# Side-chain replacements in a minibinder against a RelE/StbE toxin

The starting design is a 63-residue, three-helix minibinder. Its first helix lies across the target and supplies most of the interface, while the other two meet a target loop. The target is a RelE/StbE family mRNA interferase toxin from a type II toxin-antitoxin system of the Parcubacteria group.

Target sequence: MGRLVSVIYTRKARKDLQKIDRTISKRIVETIKRYTEEDPLKNAKQLKEPFEGLYRYRIGDYRAIFGYNDSGKIIIITIITIKHRRKVYKN

Starting binder sequence: NEEERDAVFILDVLESMLKEGEISADSLLRLLRELIRRAENAGAYRTARIIFDFYLYVKRVYQ

In silico complex, binder last:
């Protein structure tokens, strides 16, 4: 059979979602689920040095940073943070 | 430029972790030094400068 894909949200990612409008956060979670069910890395960008090992999804105006672990039997997607791209460039 | 934007995004995440007590200032400063070293070794000098500026900010504000 195919491999199991498990999506885990960190405490920070859950807090980030709580700060986002409920309709938008629901759409973000549904989009992440869809991306991970299809092919977790198809819609992802792998970050370059010095952030090797991290990946990014783009979901509308939001970005999700995640870790990717493939043990052969299971793929674990760990959602670390979800933030509006505009807040990232505020500095 | 995309890599610079990714760096800024990650640093903002790290700052939020610091503000929420999920990482200490000392631990963050050590991590940032390692990230600077890795960026320099990879020839990503613009990224290394962005991280260095954040390092100085953390040192000034949180120390």
């Amino acid at each position: 059979m195919g491999r199991l894909v498990s999506v885990i949200y960190t405490r920070k990612a859950r807090k980030d979602l709580q700060k986002i409008d409920r309709t938008i956060s629901k759409r973000i979670v549904e989009t992440i689920k869809r991306y991970t069910e299809e092919d977790p890395l198809k819609n992802a960008k792998q970050l370059k040095e010095p952030f090797e090992g991290l990946y990014r999804y783009r979901i509308g105006d939001y970005r999700a940073i995640f870790g990717y672990n493939d043990s052969g039997k299971i793929i674990i997607i760990t959602i670390i943070t979800i933030k509006h791209r505009r807040k990232v460039y505020k500095n | 430029n995309e890599e610079e934007r990714d760096a800024v995004f990650i640093l903002d995440v790290l700052e939020s972790m610091l503000k929420e007590g999920e990482i200490s200032a000392d631990s963050l400063l050590r991590l940032l030094r390692e990230l600077i070293r890795r960026a320099e070794n990879a020839g990503a000098y613009r990224t290394a400068r962005i991280i260095f500026d954040f390092y100085l900010y953390v040192k000034r504000v949180y120390q």

All structures and effects on binding described here come from computation, with no experiment behind them.

The binder's Glu2, Glu3 and Asp6 form salt bridges to a basic patch made of target Lys45, Lys48 and Arg56. Binder Ala7, Phe9 and Ile10 cover hydrophobic surface, and farther along, Glu20 and Glu22 pair with target Lys15 and Arg11. The second and third helices gather around target Pro50.

## Phe16 for Ser16

With phenylalanine in place of Ser16, predicted affinity rises sharply. The serine touches only target Lys12, whereas the ring lies against target Arg11, Lys12 and Lys15. These residues have long hydrocarbon stems beneath their charged tips, and covering them probably outweighs the loss of the salt bridge from binder Glu20 to target Lys15. This variant becomes the working design.

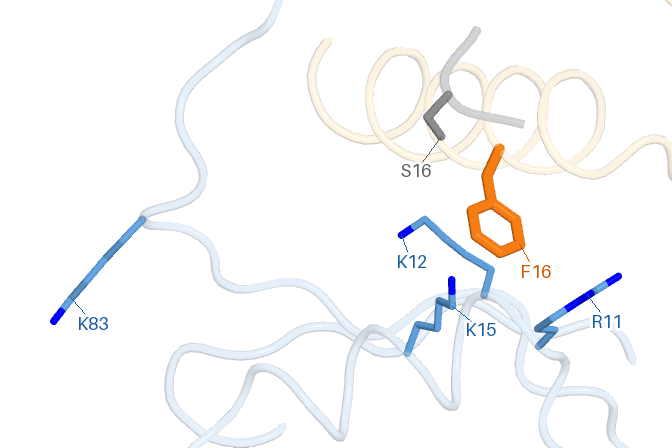
Phenylalanine (orange) in place of Ser16 (gray), with target Arg11, Lys12, Lys15 and Lys83 in blue. Each close-up shows one of several predicted models, with close polar atoms joined by dashes; the text follows the consensus of the predictions, so the two can differ.

## Asp3, Tyr8 and Met44

Aspartate in place of Glu3, tyrosine in place of Val8 and methionine in place of Ala44 together come out ahead in the prediction. Asp3 keeps the salt bridge to target Lys48. The other positions, previously at the fringe, now reach the surface: Tyr8 hydrogen-bonds to target Arg86 and rests against it, and Met44 meets target Lys48. The added reach may explain the gain, though no replacement is tested separately. All three carry forward.

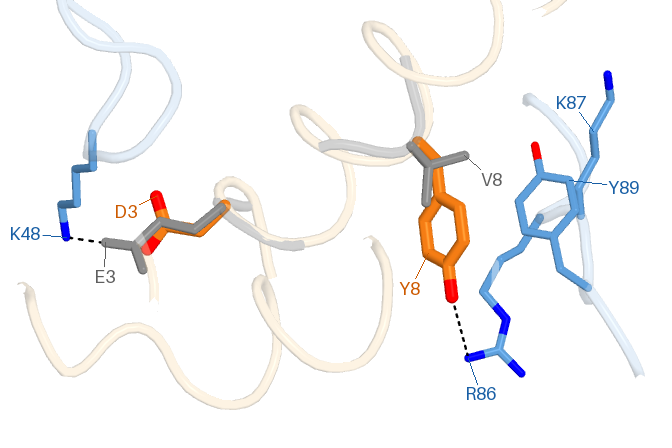
Aspartate in place of Glu3 and tyrosine in place of Val8, with target Lys48, Arg86, Lys87 and Tyr89.

## Met54 for Phe54

Methionine in place of Phe54 leaves predicted binding about the same. Either side chain leans on target Tyr89, so this contact does not seem to need a ring. The working design keeps Phe54.

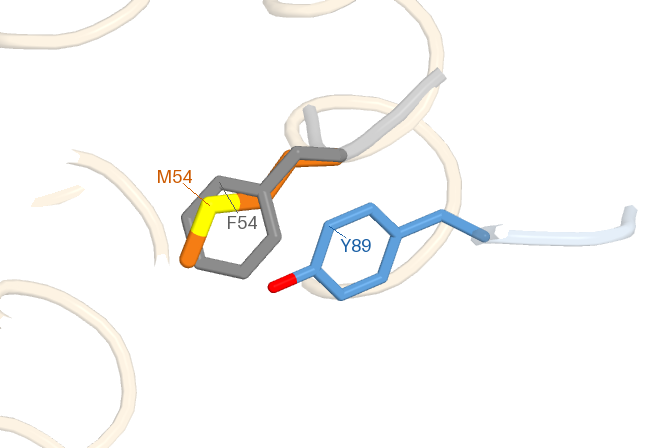
Methionine in place of Phe54, beside target Tyr89.

## Glu6, Thr7 and Ser12

Glutamate in place of Asp6, threonine in place of Ala7 and serine in place of Asp12 are predicted to weaken binding greatly. In the working design, Asp6 touches target Leu47 and pairs with target Arg56, Ala7 sits against target Phe51, and Asp12 pairs with target Lys12 and Lys87. The variant cannot be placed reliably on the target, so its contacts are unknown and cannot explain the drop. It is set aside.

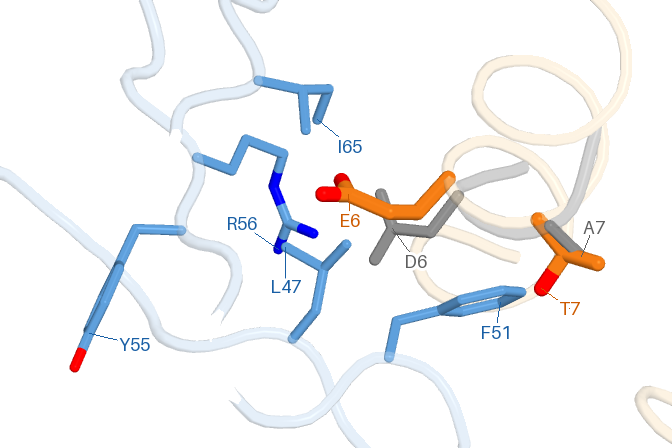
Glutamate in place of Asp6 and threonine in place of Ala7, overlaid on the earlier pose near target Leu47, Phe51 and Arg56.

## Met9, Ala13 and Gly39

A variant with methionine in place of Phe9, alanine in place of Val13 and glycine in place of Ala39 scores above the working design. Like the phenylalanine, Met9 contacts target Arg63 and Ile65, but it trades target Ile80 for Thr81, Lys83 and Val88. Position 13 moves from target Ile77 and Thr78 to Lys12, while Gly39 all but loses target Pro50.

Binder Arg5 also gains a hydrogen bond to the backbone of target Arg85. A flexible side chain and a smaller neighbor may let the first helix settle differently, but the credit belongs to the group. This is the new working design.

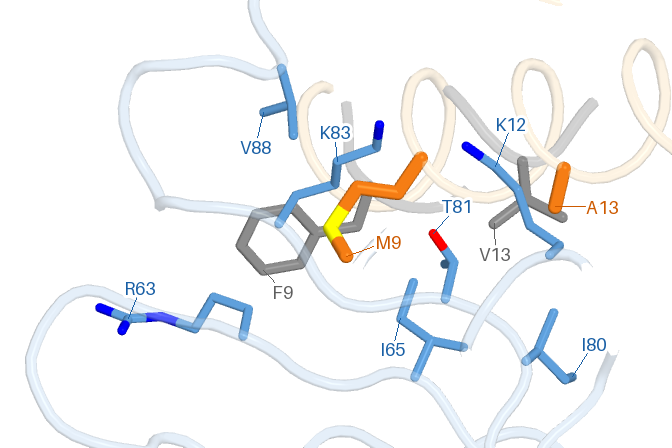
Methionine in place of Phe9 and alanine in place of Val13, with target Lys12, Arg63, Ile65, Thr81, Lys83 and Val88.

## Asp9, Gln12 and Glu16

Aspartate in place of Met9, glutamine in place of Asp12 and glutamate in place of Phe16 are expected to hurt. Asp9 gains a salt bridge to target Arg63 but loses target Thr81 and Val88. Gln12 exchanges salt bridges for hydrogen bonds, and Glu16 touches only target Lys12. New salt bridges appear elsewhere too, which suggests that charge pairing cannot make up for the lost nonpolar coverage. None of these is kept.

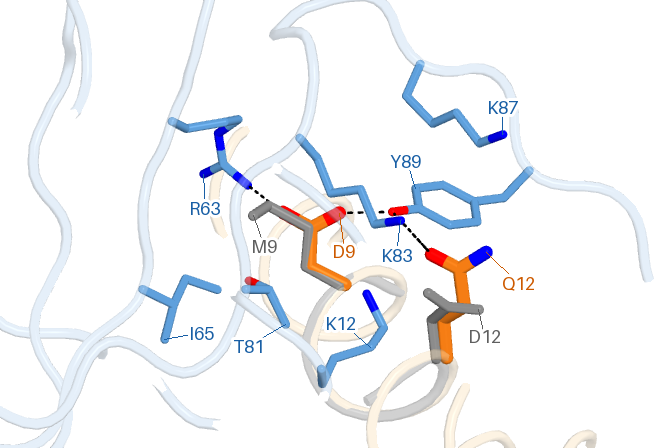
Aspartate in place of Met9 and glutamine in place of Asp12, with target Lys12, Arg63, Lys83 and Tyr89.

## Gln20, Lys35 and Val51

With glutamine in place of Glu20, lysine in place of Leu35 and valine in place of Ile51, the prediction hardly moves. Gln20 stays against target Arg11 without the salt bridge. Lys35 adds a hydrogen bond to the backbone of target Pro50 and reaches target Phe51, while Val51 lets go of that proline. Gains and losses may cancel, and the working design stands.

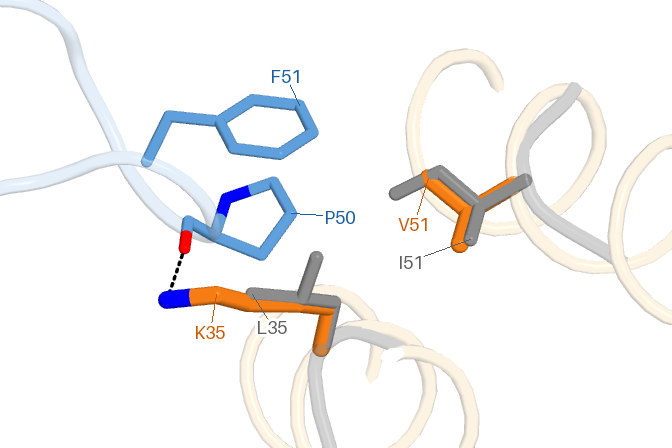
Lysine in place of Leu35 and valine in place of Ile51, around target Pro50 and Phe51.

## Leu5 for Arg5

Leucine in place of Arg5 scores about level with the working design. It preserves contact with target Arg85 and Val88 and gives up the backbone hydrogen bond. It also removes a positive charge close to target Arg63 and Arg85, which plausibly offsets that loss. Arg5 stays.

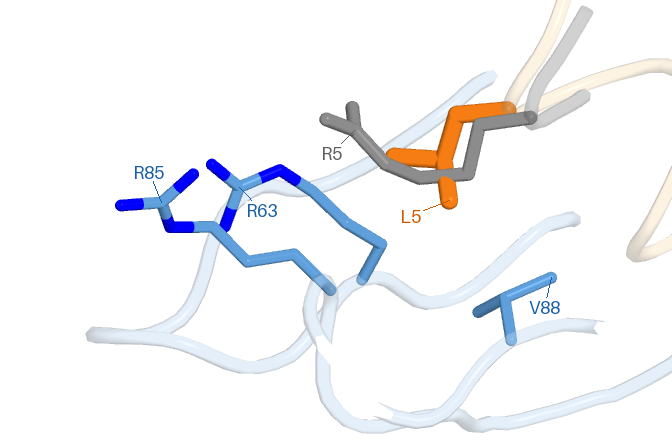
Leucine in place of Arg5, with target Arg63, Arg85 and Val88.

## Trp3, Trp7 and Ile47

Tryptophan in place of Asp3, tryptophan in place of Ala7 and isoleucine in place of Thr47 come out behind in the prediction. Trp3 loses the salt bridge to target Lys48 and finds no lasting partner. Trp7, for all its bulk, still meets only target Phe51, which Ile47 now reaches too. The lost charge pair or crowding around that ring could be responsible. The variant is dropped.

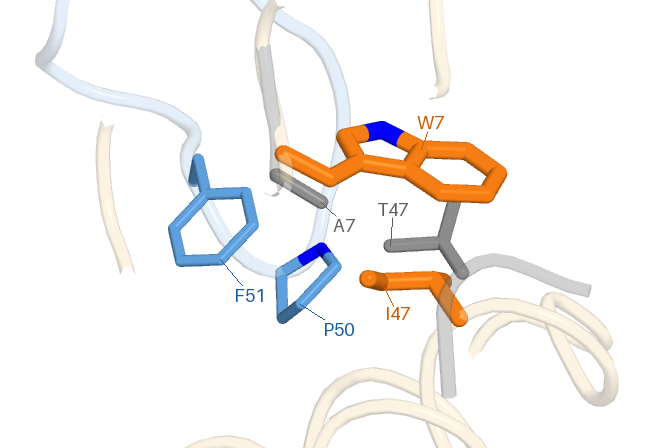
Isoleucine in place of Thr47 and tryptophan in place of Ala7, with target Pro50 and Phe51.

## Leu8, Glu12 and Glu13

With leucine in place of Tyr8 and glutamate in place of both Asp12 and Ala13, predicted affinity falls steeply. Tyr8 at this stage lies along target Tyr89 and Lys90 and hydrogen-bonds to target Asn91; leucine keeps only the first of these. Glu12 preserves the salt bridges to target Lys12 and Lys83. Glu13 extends to target Ile80, bringing a charge against a hydrophobic side chain, which may be costly. The working design is unchanged.

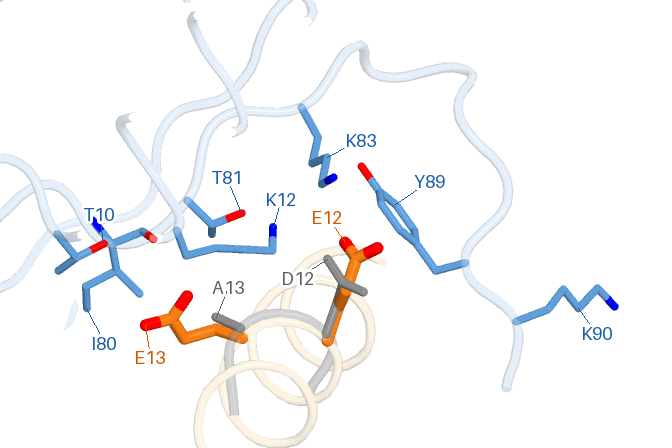
Glutamate in place of Asp12 and Ala13, with target Lys12, Ile80, Lys83 and Tyr89.

## Gly7, Tyr38 and Tyr51

The variant carrying glycine in place of Ala7 and tyrosine in place of both Arg38 and Ile51 scores far below the working design. Without its methyl group, position 7 only grazes target Phe51. Tyr38 offers a hydrogen bond to target Glu49 where arginine has salt bridges to target Glu49 and Glu52, and Tyr51 loses target Pro50. All three affect the same target loop, so the damage may be cumulative. They are discarded.

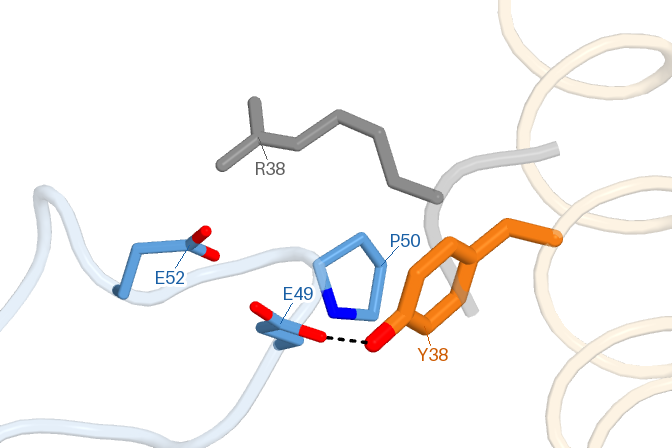
Tyrosine in place of Arg38, with target Glu49, Pro50 and Glu52.

## Ala4, Leu13 and Met20

Alanine in place of Glu4, leucine in place of Ala13 and methionine in place of Glu20 are predicted to weaken binding. Position 4 has no stable target contact either way. Leu13 reaches target Ile80, as Glu13 does, and Met20 nearly leaves target Arg11. Because the Gln20 variant loses the same salt bridge without a net penalty, bulk at position 13 is the likelier cause. Nothing carries forward.

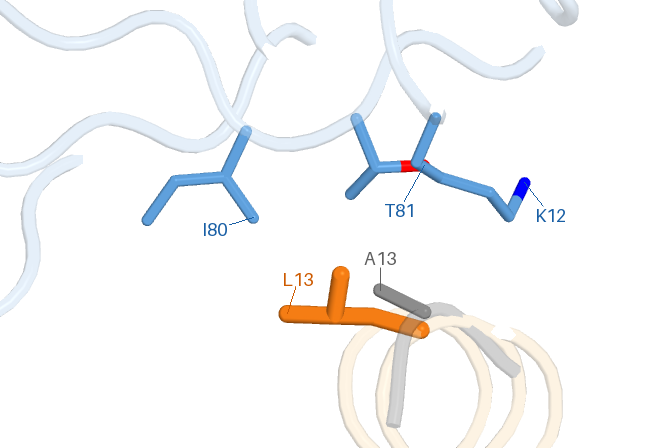
Leucine in place of Ala13, with target Lys12, Ile80 and Thr81.

## Ser4, Asn12 and Met35

Serine in place of Glu4, asparagine in place of Asp12 and methionine in place of Leu35 make little difference to predicted affinity. Ser4 brushes target Tyr89, and Met35 adds contact with target Phe51. Asn12 swaps the salt bridges for a hydrogen bond to target Lys12, but also removes a negative charge near target Asp16, perhaps an even trade. The working design stays as it is.

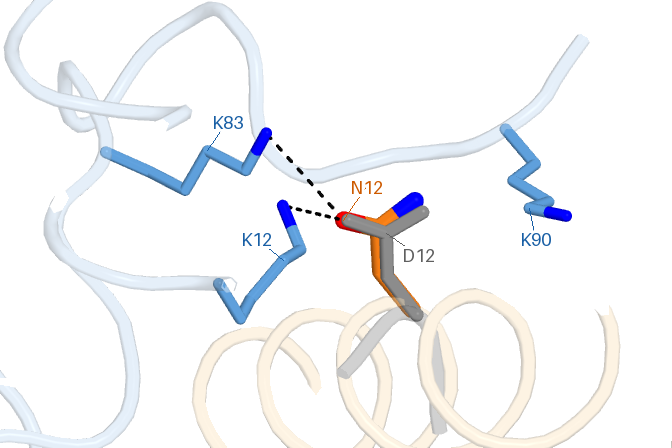
Asparagine in place of Asp12, with target Lys12, Lys83 and Lys90.

## Leu4, Leu8 and Val20

Leucine in place of both Glu4 and Tyr8, with valine in place of Glu20, comes out about even in the prediction. Leu4 finds no steady partner, Leu8 holds only target Tyr89, and Val20 touches target Arg11 without a charge pair. The variant is not adopted, but its tolerance of Leu8 suggests that the earlier steep fall owes more to Glu12 or Glu13.

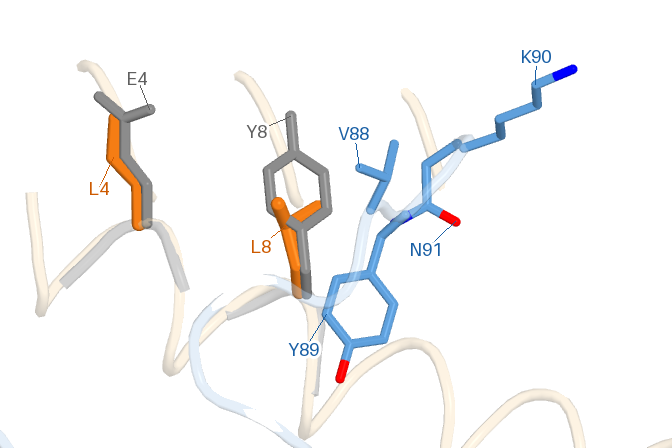
Leucine in place of Tyr8 and Glu4, with target Val88, Tyr89, Lys90 and Asn91.

## Phe2, Glu3 and Pro35

Phenylalanine in place of Glu2, glutamate in place of Asp3 and proline in place of Leu35 are expected to hurt badly. Phe2 forfeits the salt bridges to target Lys45 and Arg56, and Glu3 here scarcely reaches target Lys48, although it pairs with it in the starting design. Pro35 still meets target Pro50, but proline lacks a backbone NH and may distort the second helix. Lost charge pairing and helix strain are both plausible causes, and the set is rejected.

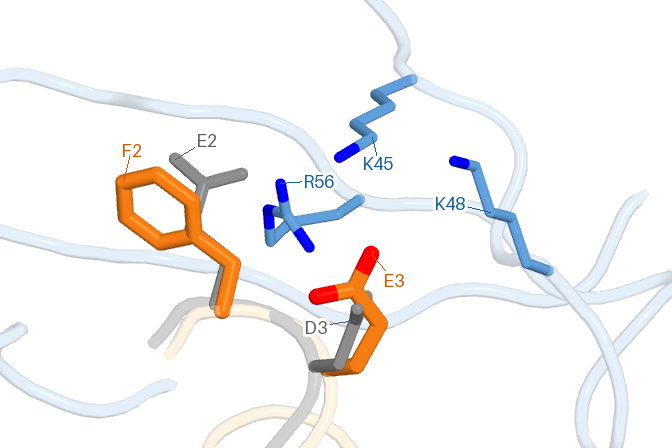
Phenylalanine in place of Glu2 and glutamate in place of Asp3, with target Lys45, Lys48 and Arg56.

## Phe8, Gln12 and Leu51

With phenylalanine in place of Tyr8, glutamine in place of Asp12 and leucine in place of Ile51, predicted binding is essentially unchanged. Phe8 loses the hydrogen bond to target Asn91, Gln12 only skims target Lys12, Lys83 and Val88, and Leu51 keeps target Phe51 but not Pro50. The contacts do not explain why these losses cost so little. The working design is retained.

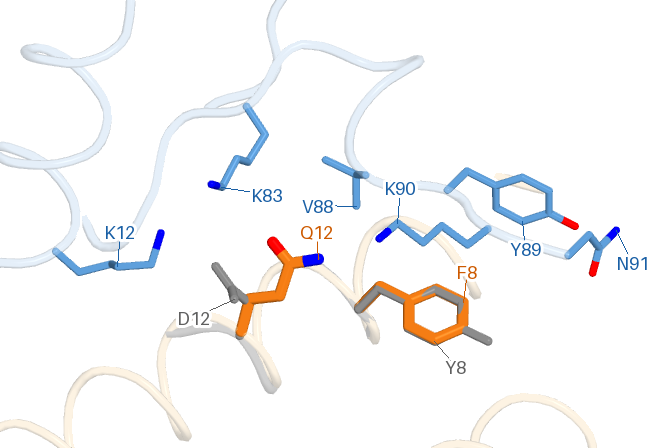
Glutamine in place of Asp12 and phenylalanine in place of Tyr8, with target Lys12, Lys83, Val88 and Asn91.

## Trp5, Tyr7 and Phe20

Tryptophan in place of Arg5, tyrosine in place of Ala7 and phenylalanine in place of Glu20 score below the working design. Trp5 loses the arginine's hold on target Arg85 and makes only glancing contacts. Tyr7 reaches nothing beyond target Phe51, and Phe20 rests on target Arg11, which loses its salt bridges to binder positions 20 and 22. The rings seem to add bulk without a better fit, and they are not kept.

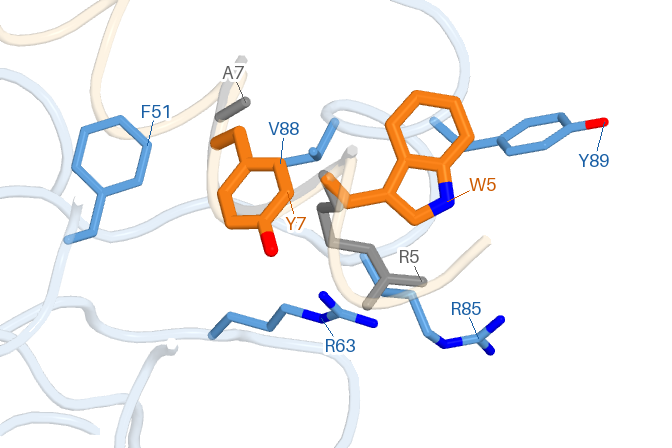
Tryptophan in place of Arg5 and tyrosine in place of Ala7, with target Phe51, Arg63, Arg85 and Val88.

## The resulting design and what the target favors

The best design overall carries Asp3, Tyr8, Met9, Ala13, Phe16, Gly39 and Met44. It scores far above the starting design, and its interface is predicted with confidence.

Final binder sequence: NEDERDAYMILDALEFMLKEGEISADSLLRLLRELIRRGENAGMYRTARIIFDFYLYVKRVYQ

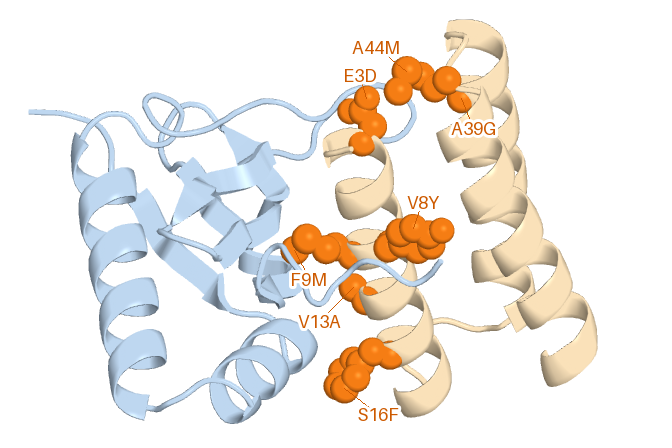
The final complex, with the target pale blue, the binder pale orange and side chains that differ from the start as orange spheres.

Although the target surface is rich in lysine and arginine, the predictions favor a largely nonpolar face along the middle of the binder's first helix. The clearest case is Phe16 across target Arg11, Lys12 and Lys15, the only gain traced to a single replacement. Flexible Met9 and aliphatic Ile10 cover the area around target Ile65. Alanine appears to suit positions 7 and 13, since every variant that removes it falls behind, though always alongside other replacements.

Around that face, the predictions favor complementary charges: acids at binder positions 2, 3 and 6 for target Lys45, Lys48 and Arg56, and arginine at 38 for target Glu49 and Glu52. Binder Leu35 and Ile51 provide nonpolar contact at target Pro50, with some latitude in side chain. Binder positions 4, 5, 8, 12, 20 and 54 each accept at least one alternative with little predicted change.

The combined variants suggest avoiding acids at binder positions 9, 13 and 16, extra bulk at 7 and 13, aromatic rings in place of the charges at 2, 3 and 38, and helix-weakening choices such as glycine at 7 or proline at 35.